Point mutations in a minibinder against a Microbacteriaceae transcriptional regulator

A phenylalanine stood out in the binding site of the target, a transcriptional regulator from Microbacteriaceae, where it formed a hydrophobic patch with a proline and nearby leucines. A helical minibinder of 63 residues was modelled on this surface and altered one residue at a time, each mutant being compared with the baseline, the best design up to that point. None of the binders was made or assayed, and all structures and effects on binding are predictions.

Target sequence: MSVHPRERLVPELLHPLRLSIVAKIVGTHSITFRELRDDLGVSDAALSRHCSNLEAAGLVSVTKTFIGKTARTRLSMTTDGEVRWQSHRTAFCELIGVDTGPLSATEPTGDAAPADDATPHPHRRARS

Starting binder: SISDDELYVMMLLAAYEYLQQQQGGGGDDDDDDDDEDTRRVLRRLLRRYPRAARRYLARRAAA

In silico complex, binder last:
């Protein structure tokens, strides 16, 4: 007796902003809050709220670190989050009747105008 | 088969439709800082990946 695909969807990913956040994080080893905000083009408040929701649900890990005097908030997928992300994708494909190629954890880098156009302001804090 | 980018676009559109259903359409939802940011993300996505968006709408209409 199998569970219907709709019931296998991850509830937190049925929100466009949270889905976008997770999709971006999956494609990276880690990403700072600022990088994620700039890439998605959303407000600080919306991003903070949804990242907290995802952390509380166990999908992402939020880590605050310090580079010198500056605090940096970084986001990454938990192990459970990776599993649930792939399960969500599989269930969605069943629901809409499509077949994916080989499963990959690639981020959604566009086939249109792909970009590393996260235009950085000068002096990113990636230096030690 | 579909690409990862096409799947992402389809999932994002479906999540938006689901969100609209959950908000019920039953009046003025005024908790919507999220709503403005959501619309911004969707506009960028539809502009950036118009082929994937069209494929989702066609598949949904056929289903």
């Amino acid at each position: 007796m199998s569970v219907h695909p709709r019931e296998r969807l991850v509830p937190e990913l049925l929100h466009p902003l949270r889905l976008s956040i997770v999709a971006k994080i999956v494609g990276t080893h880690s990403i700072t809050f600022r990088e994620l905000r700039d890439d998605l083009g959303v407000s600080d408040a919306a991003l903070s709220r949804h990242c907290s929701n995802l952390e509380a649900a166990g999908l992402v890990s939020v880590t605050k670190t310090f580079i010198g005097k500056t605090a940096r908030t970084r986001l990454s997928m938990t192990t459970d989050g990776e599993v649930r992300w792939q399960s969500h994708r599989t269930a969605f494909c069943e629901l809409i009747g499509v077949d994916t190629g080989p499963l990959s954890a690639t981020e959604p880098t566009g086939d249109a105008a792909p970009a590393d156009d996260a235009t950085p302001h000068p002096h990113r804090r990636a230096r030690s | 088969s579909i690409s990862d980018d096409e799947l992402y676009v389809m999932m994002l559109l479906a999540a938006y439709e689901y969100l609209q259903q959950q908000q019920g359409g039953g009046g003025d939802d005024d908790d919507d800082d999220d709503d403005e940011d959501t619309r911004r993300v969707l506009r960028r996505l539809l502009r950036r990946y118009p082929r994937a968006a069209r494929r989702y709408l066609a598949r949904r209409a056929a289903a």

The binder's first helix covered the patch, with Leu7, Met10, Met11 and Ala14 against target Phe92, and Leu12, Ala15, Tyr16 and Leu19 around target Pro16. Its second helix ran past target Leu17 and along a more polar stretch from Asp39 to His50, while its third reached target Val98.

The mutation R44Y replaced an arginine in the binder's second helix that hydrogen-bonded to the backbone of target Asp39 and Leu40. Predicted binding was weaker. The tyrosine found no lasting partner, although binder Ile2 and Arg40 gained contacts with target Thr100 and Gly41, respectively. A rigid ring probably could not reproduce the way a long, flexible arginine donates hydrogen bonds to backbone carbonyls.

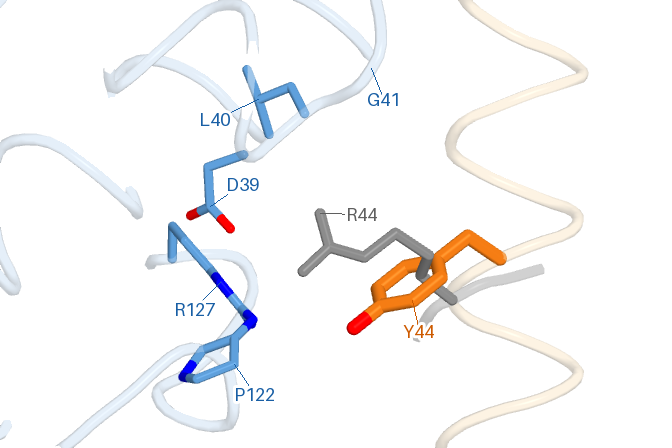
R44Y is shown with target Asp39, Leu40 and Gly41, the old side chain in gray, the new one in orange and the target's residues in blue. Here and below, any dashes link polar atoms that lie close in one sampled model; only those that persist from model to model count as bonds in the text.

In the first helix, D4N removed the charge from an aspartate that formed a salt bridge with target Arg89. Predicted affinity was essentially unchanged. Asparagine still hydrogen-bonded to Arg89, which suggested that a formal charge was dispensable here.

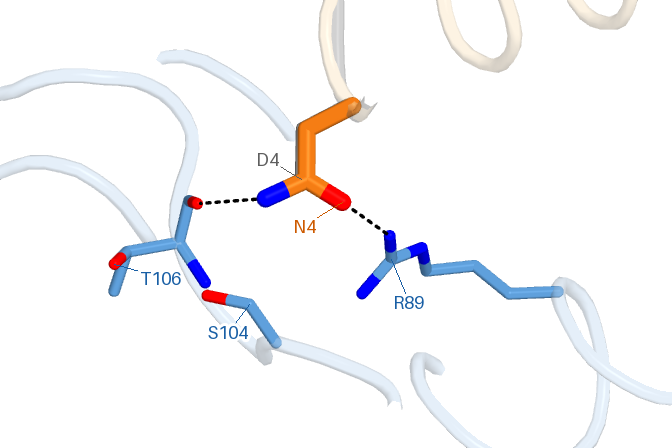
D4N is shown beside target Arg89, Ser104 and Thr106.

Y8F took the hydroxyl from a first-helix tyrosine that lay against target Ser20 and Ala23 and hydrogen-bonded to the serine. The mutant came out level with the baseline in the prediction. Phenylalanine lost the hydrogen bond but kept both neighbours and also reached target Leu19, so the hydroxyl appeared to add little beyond the packing of the ring.

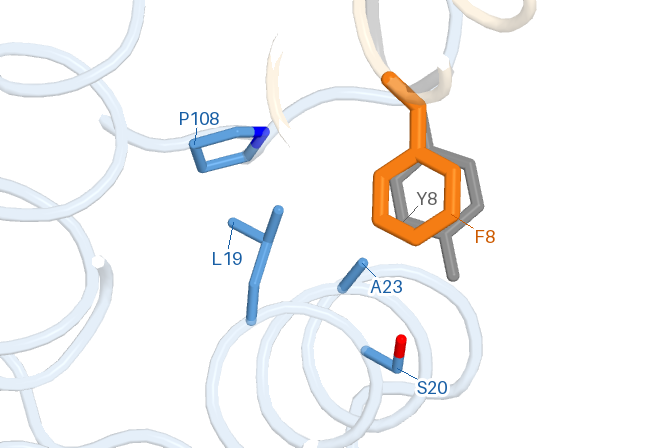
Y8F is shown with target Leu19, Ser20 and Ala23.

D5E lengthened an acidic side chain of the first helix that only grazed target Thr109, Gly110 and Asp111. The modelled interaction stayed about as strong. Glutamate made no persistent contact with the target, as might be expected of a position at the margin of the interface.

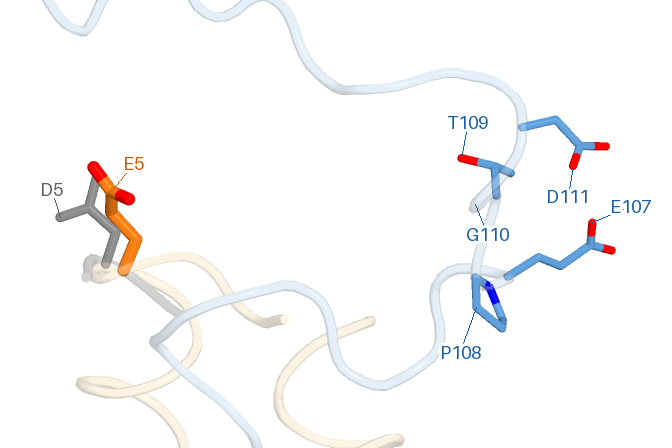
D5E is shown alongside the target segment from Glu107 to Asp111.

R48H exchanged an arginine at the end of the second helix, in marginal contact with target Ala112, for a shorter and largely neutral histidine. This made no appreciable difference to predicted binding. Histidine had no stable partner on the target, and there had probably been little interaction to lose.

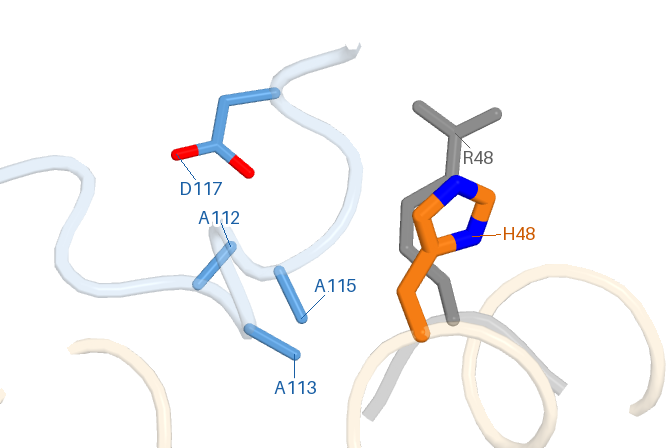
R48H is shown with target Ala112, Ala113, Ala115 and Asp117.

At the binder's amino terminus, S1N changed a serine that brushed target Asp99, Thr100 and Gly101. Predicted affinity remained similar. Asparagine touched Asp99 and Gly101 just as lightly, so one loosely held polar residue seemed to serve as well as the other. Elsewhere, binder Arg40 met target Gly41 and binder Tyr56 met target Phe92, without evident benefit.

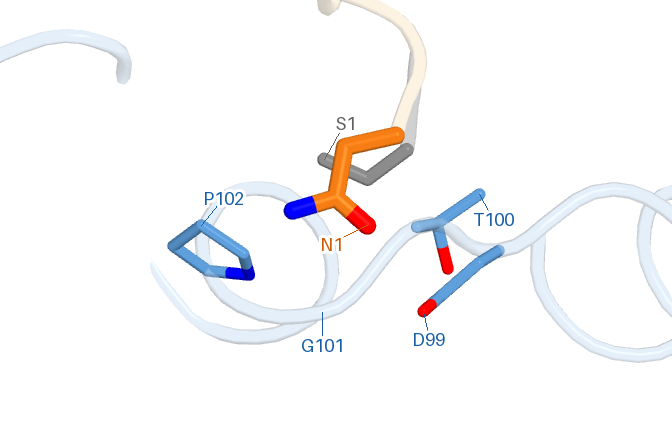
S1N is shown next to the target loop from Asp99 to Pro102.

D4E kept the charge of the binder aspartate paired with target Arg89 but moved it one methylene farther from the helix. Predicted binding was neither clearly stronger nor clearly weaker. The salt bridge disappeared, leaving glutamate in only glancing contact with target Arg89 and Ser104. Together with D4N, this implied that the ion pair contributed little, perhaps because water competes well for charges at the edge of an interface.

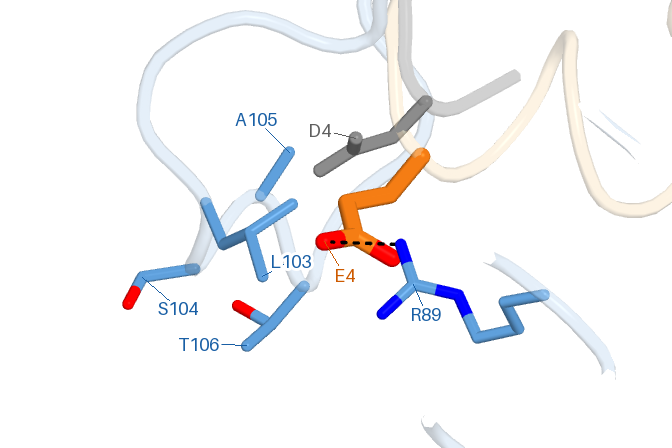
D4E is shown with target Arg89 and residues Leu103 to Thr106.

Y8H put a smaller, more polar ring in place of the binder tyrosine that rested on target Ser20 and Ala23. The modelled interaction held at about the same strength. Histidine lay against target Leu19 and Ala23 without a hydrogen bond to Ser20, and, as with Y8F, binder Arg59 gained one to the backbone of target Ile96. The position seemed to accept aromatic rings of quite different polarity.

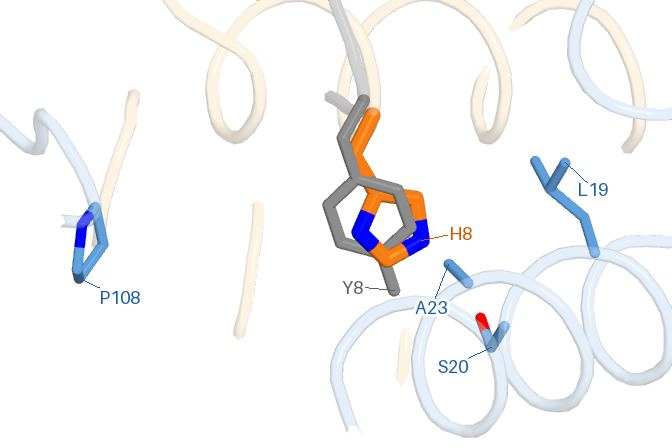
Y8H is shown beside target Leu19, Ser20 and Ala23.

In the binder's amino-terminal loop, I2P replaced an isoleucine that leaned on target Val98 and shared a main-chain hydrogen bond with target Asp99. Predicted affinity hardly moved. Proline, which has no amide hydrogen, lost that bond but preserved the contact with Val98, suggesting that the bond was not essential. Binder Asp34 also acquired a hydrogen bond to target His15.

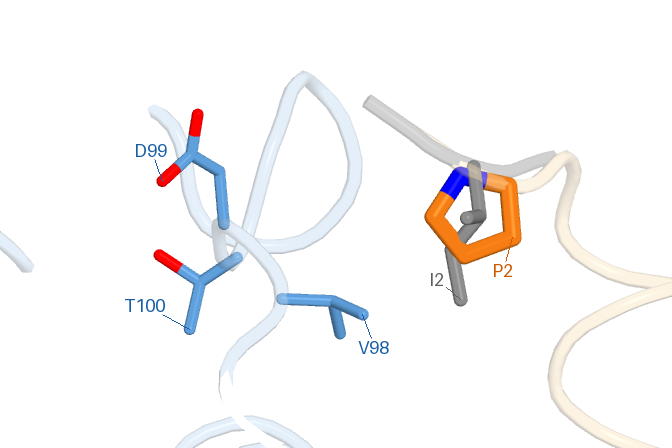
I2P is shown with target Val98, Asp99 and Thr100.

A15K introduced a long, charged side chain where a first-helix alanine nestled against target Leu14, His15 and Pro16. Predicted binding was far weaker. The binder could no longer be placed reliably on the target, so no new contacts could be assigned. Most likely, a space suited to a methyl group could accommodate neither the bulk nor the charge of lysine.

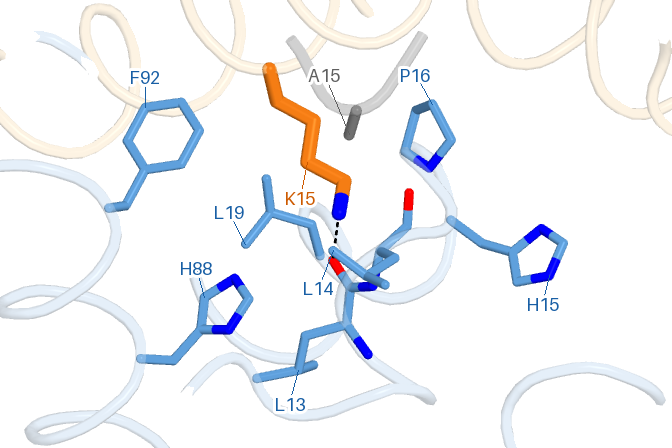
A15K is shown among target Leu14, His15, Pro16, Leu19 and Phe92.

V41W placed a large indole in the second helix, where valine had touched target Leu17. This mutant came out behind in the prediction. Tryptophan lay against target Ser20 and Leu40 instead, and binder Arg44 lost its hydrogen bond to the backbone of target Asp39. The ring may have been too bulky to fit without disturbing the nearby arginine, whose replacement had already proved costly.

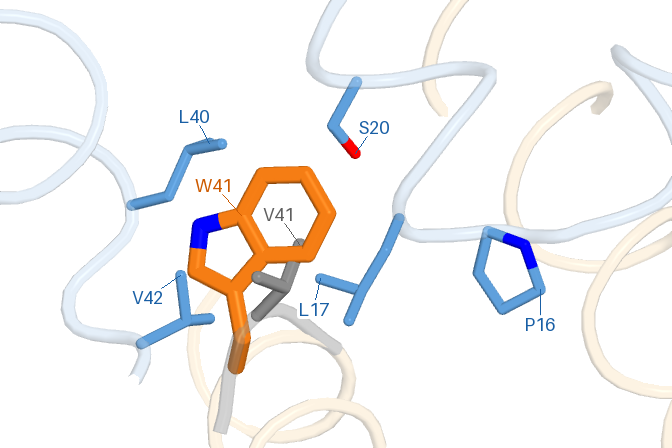
V41W is shown with target Leu17, Ser20, Leu40 and Val42.

M11V shortened a first-helix methionine that reached among target Leu19, Trp85, Arg89 and Phe92. Predicted affinity decreased sharply, and no trustworthy arrangement of the complex emerged. A short, branched valine presumably could not fill the space occupied by the flexible methionine, and its lower helix propensity may have added to the penalty.

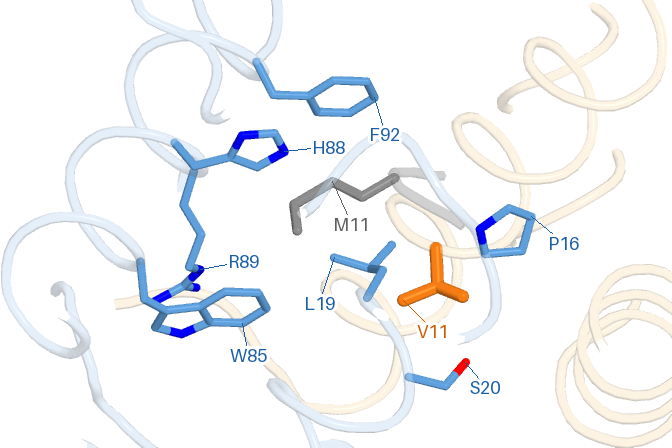
M11V is shown laid onto the earlier design's pose, with target Leu19, Trp85, Arg89 and Phe92.

With the starting design still the baseline, V41L added a single carbon to the binder valine next to target Leu17. The modelled interaction got stronger, and this mutant became the baseline. Leucine itself only skimmed target Ser20 and Leu40. Binder Asp34 and Arg59 gained packing with target His15 and Ile96, respectively, while binder Asp37 lost its hydrogen bonds to target Ser43 and binder Thr38 left target Leu17. These contacts did not readily explain the gain. Leucine favors a helix more than valine does, and may have let the second helix settle without the crowding inferred for tryptophan.

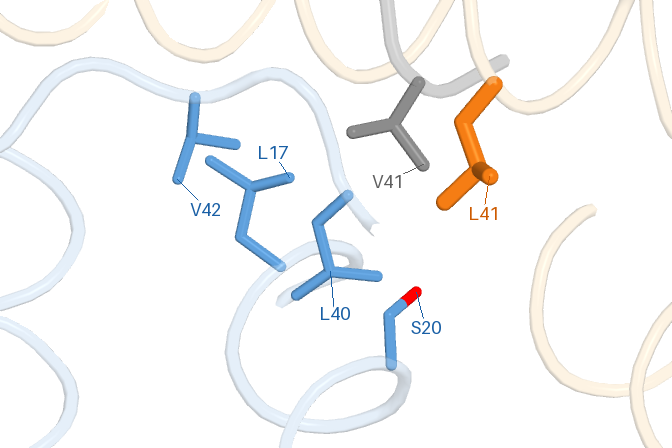
V41L is shown beside target Leu17, Ser20, Leu40 and Val42.

On the baseline carrying V41L, L7A truncated a first-helix leucine that lay across target Arg89, Phe92 and Cys93. Predicted affinity decreased. Alanine no longer reached Arg89 and made only faint contact with Phe92 and Cys93. The loss of buried hydrophobic surface was the likely cause, and a restored hydrogen bond from binder Asp37 to the backbone of target Ser43 did not make up for it.

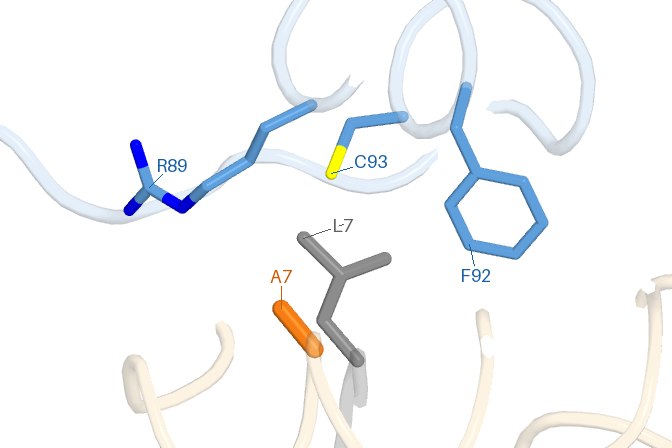
L7A is shown with target Arg89, Phe92 and Cys93.

I2M substituted an unbranched chain for the binder's loop isoleucine, which rested against target Val98. The prediction put the mutant behind the baseline. Methionine also touched Val98 and nothing changed elsewhere, so the contacts left the result unexplained. Since proline had been tolerated in the starting design, the position may prefer a compact, less flexible residue.

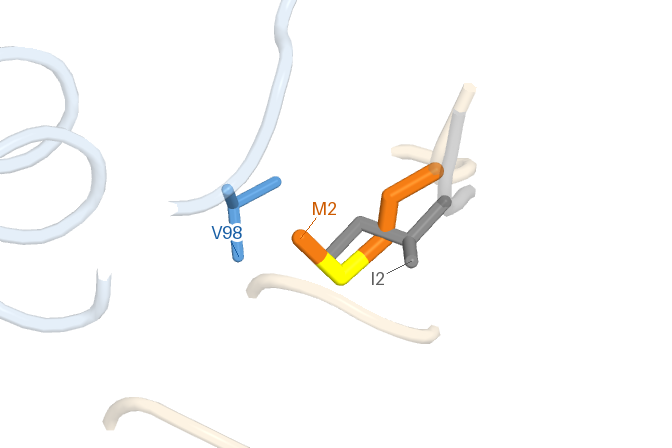
I2M is shown with target Val98, the old binder laid onto the new pose.

A15M brought a larger but uncharged side chain to the binder position where alanine now touched target Leu14 and Pro16. The modelled interaction got much weaker. Methionine kept those neighbours and added target His15 and Leu19, but binder Tyr18 parted from target Leu14, binder Leu19 parted from target His15, and binder Arg59 lost a hydrogen bond to the backbone of target Gly97. The extra volume probably wedged part of the first helix away from the surface. Taken with A15K, this pointed to size as the main constraint, even without a charge.

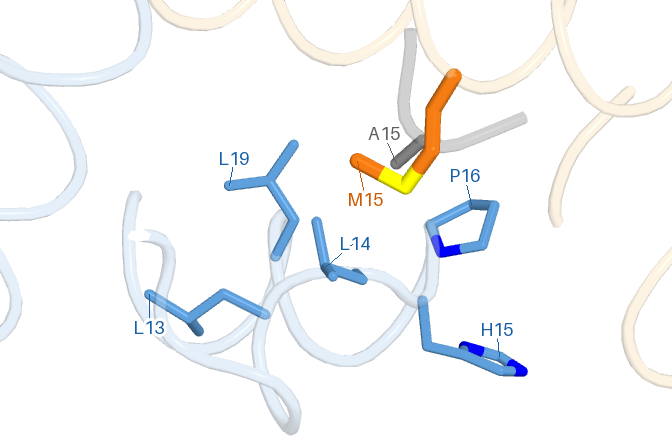
A15M is shown among target Leu13, Leu14, His15, Pro16 and Leu19.

In the second helix, D37M replaced an aspartate that, in this baseline, sat against target Leu17 and Val42. Predicted binding was stronger, and the mutation was retained. Methionine extended along target Val42, Ser43 and Ala46, and binder Asp34 gained packing with target His50. With its hydrogen bonds to Ser43 gone after V41L, the carboxylate had probably been poorly matched to its nonpolar neighbours, whereas methionine could cover this surface at a lower cost in desolvation.

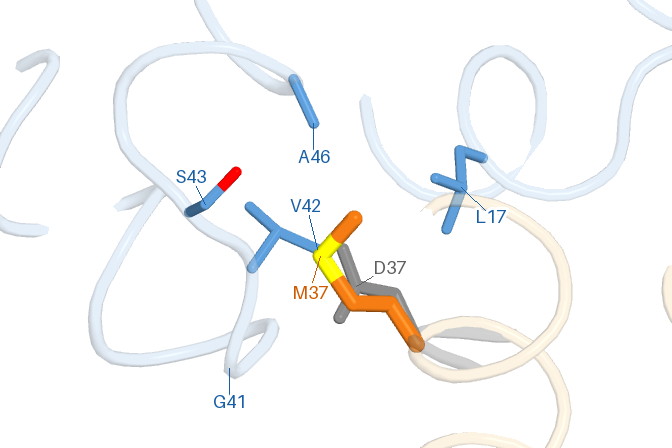
D37M is shown with target Leu17, Val42, Ser43 and Ala46, the old binder laid onto the new pose.

The best design overall was V41L+D37M. Its interface was modelled with confidence, and its predicted binding was far stronger than that of the starting design.

Final binder: SISDDELYVMMLLAAYEYLQQQQGGGGDDDDDDDDEMTRRLLRRLLRRYPRAARRYLARRAAA

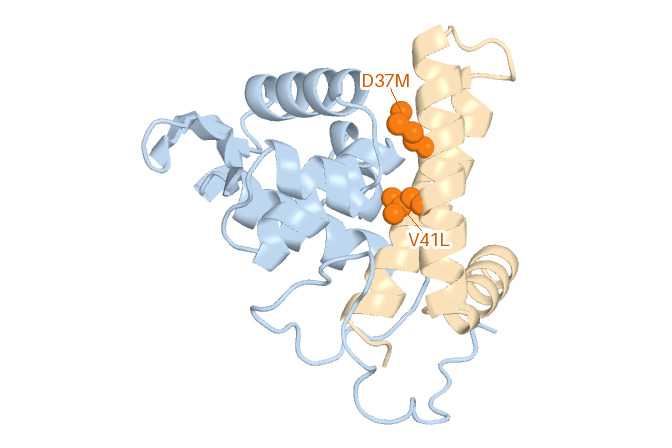
The whole final complex is shown with the target in pale blue, the binder in pale orange and the side chains that differ from the start as orange spheres.

Against this target, the predictions favored a first helix fitted closely to the hydrophobic surface around target Phe92 and Pro16. Binder position 7 called for a substantial nonpolar side chain such as leucine, position 11 for the reach of methionine, and position 15 for a residue as small as alanine. On the binder's second helix, the preferred residues were methionine at 37, against target Val42 and Ala46, a medium-sized leucine at 41, and arginine at 44 to hydrogen-bond to the target backbone at Asp39.

Binder positions 1, 4, 5, 8 and 48 tolerated the substitutions tried, without predicted gain, and position 2 accepted isoleucine or proline beside target Val98. The changes to avoid, according to the predictions, were shortening the binder side chains at 7 or 11, enlarging the one at 15, and introducing tryptophan at 41, tyrosine at 44 or methionine at 2.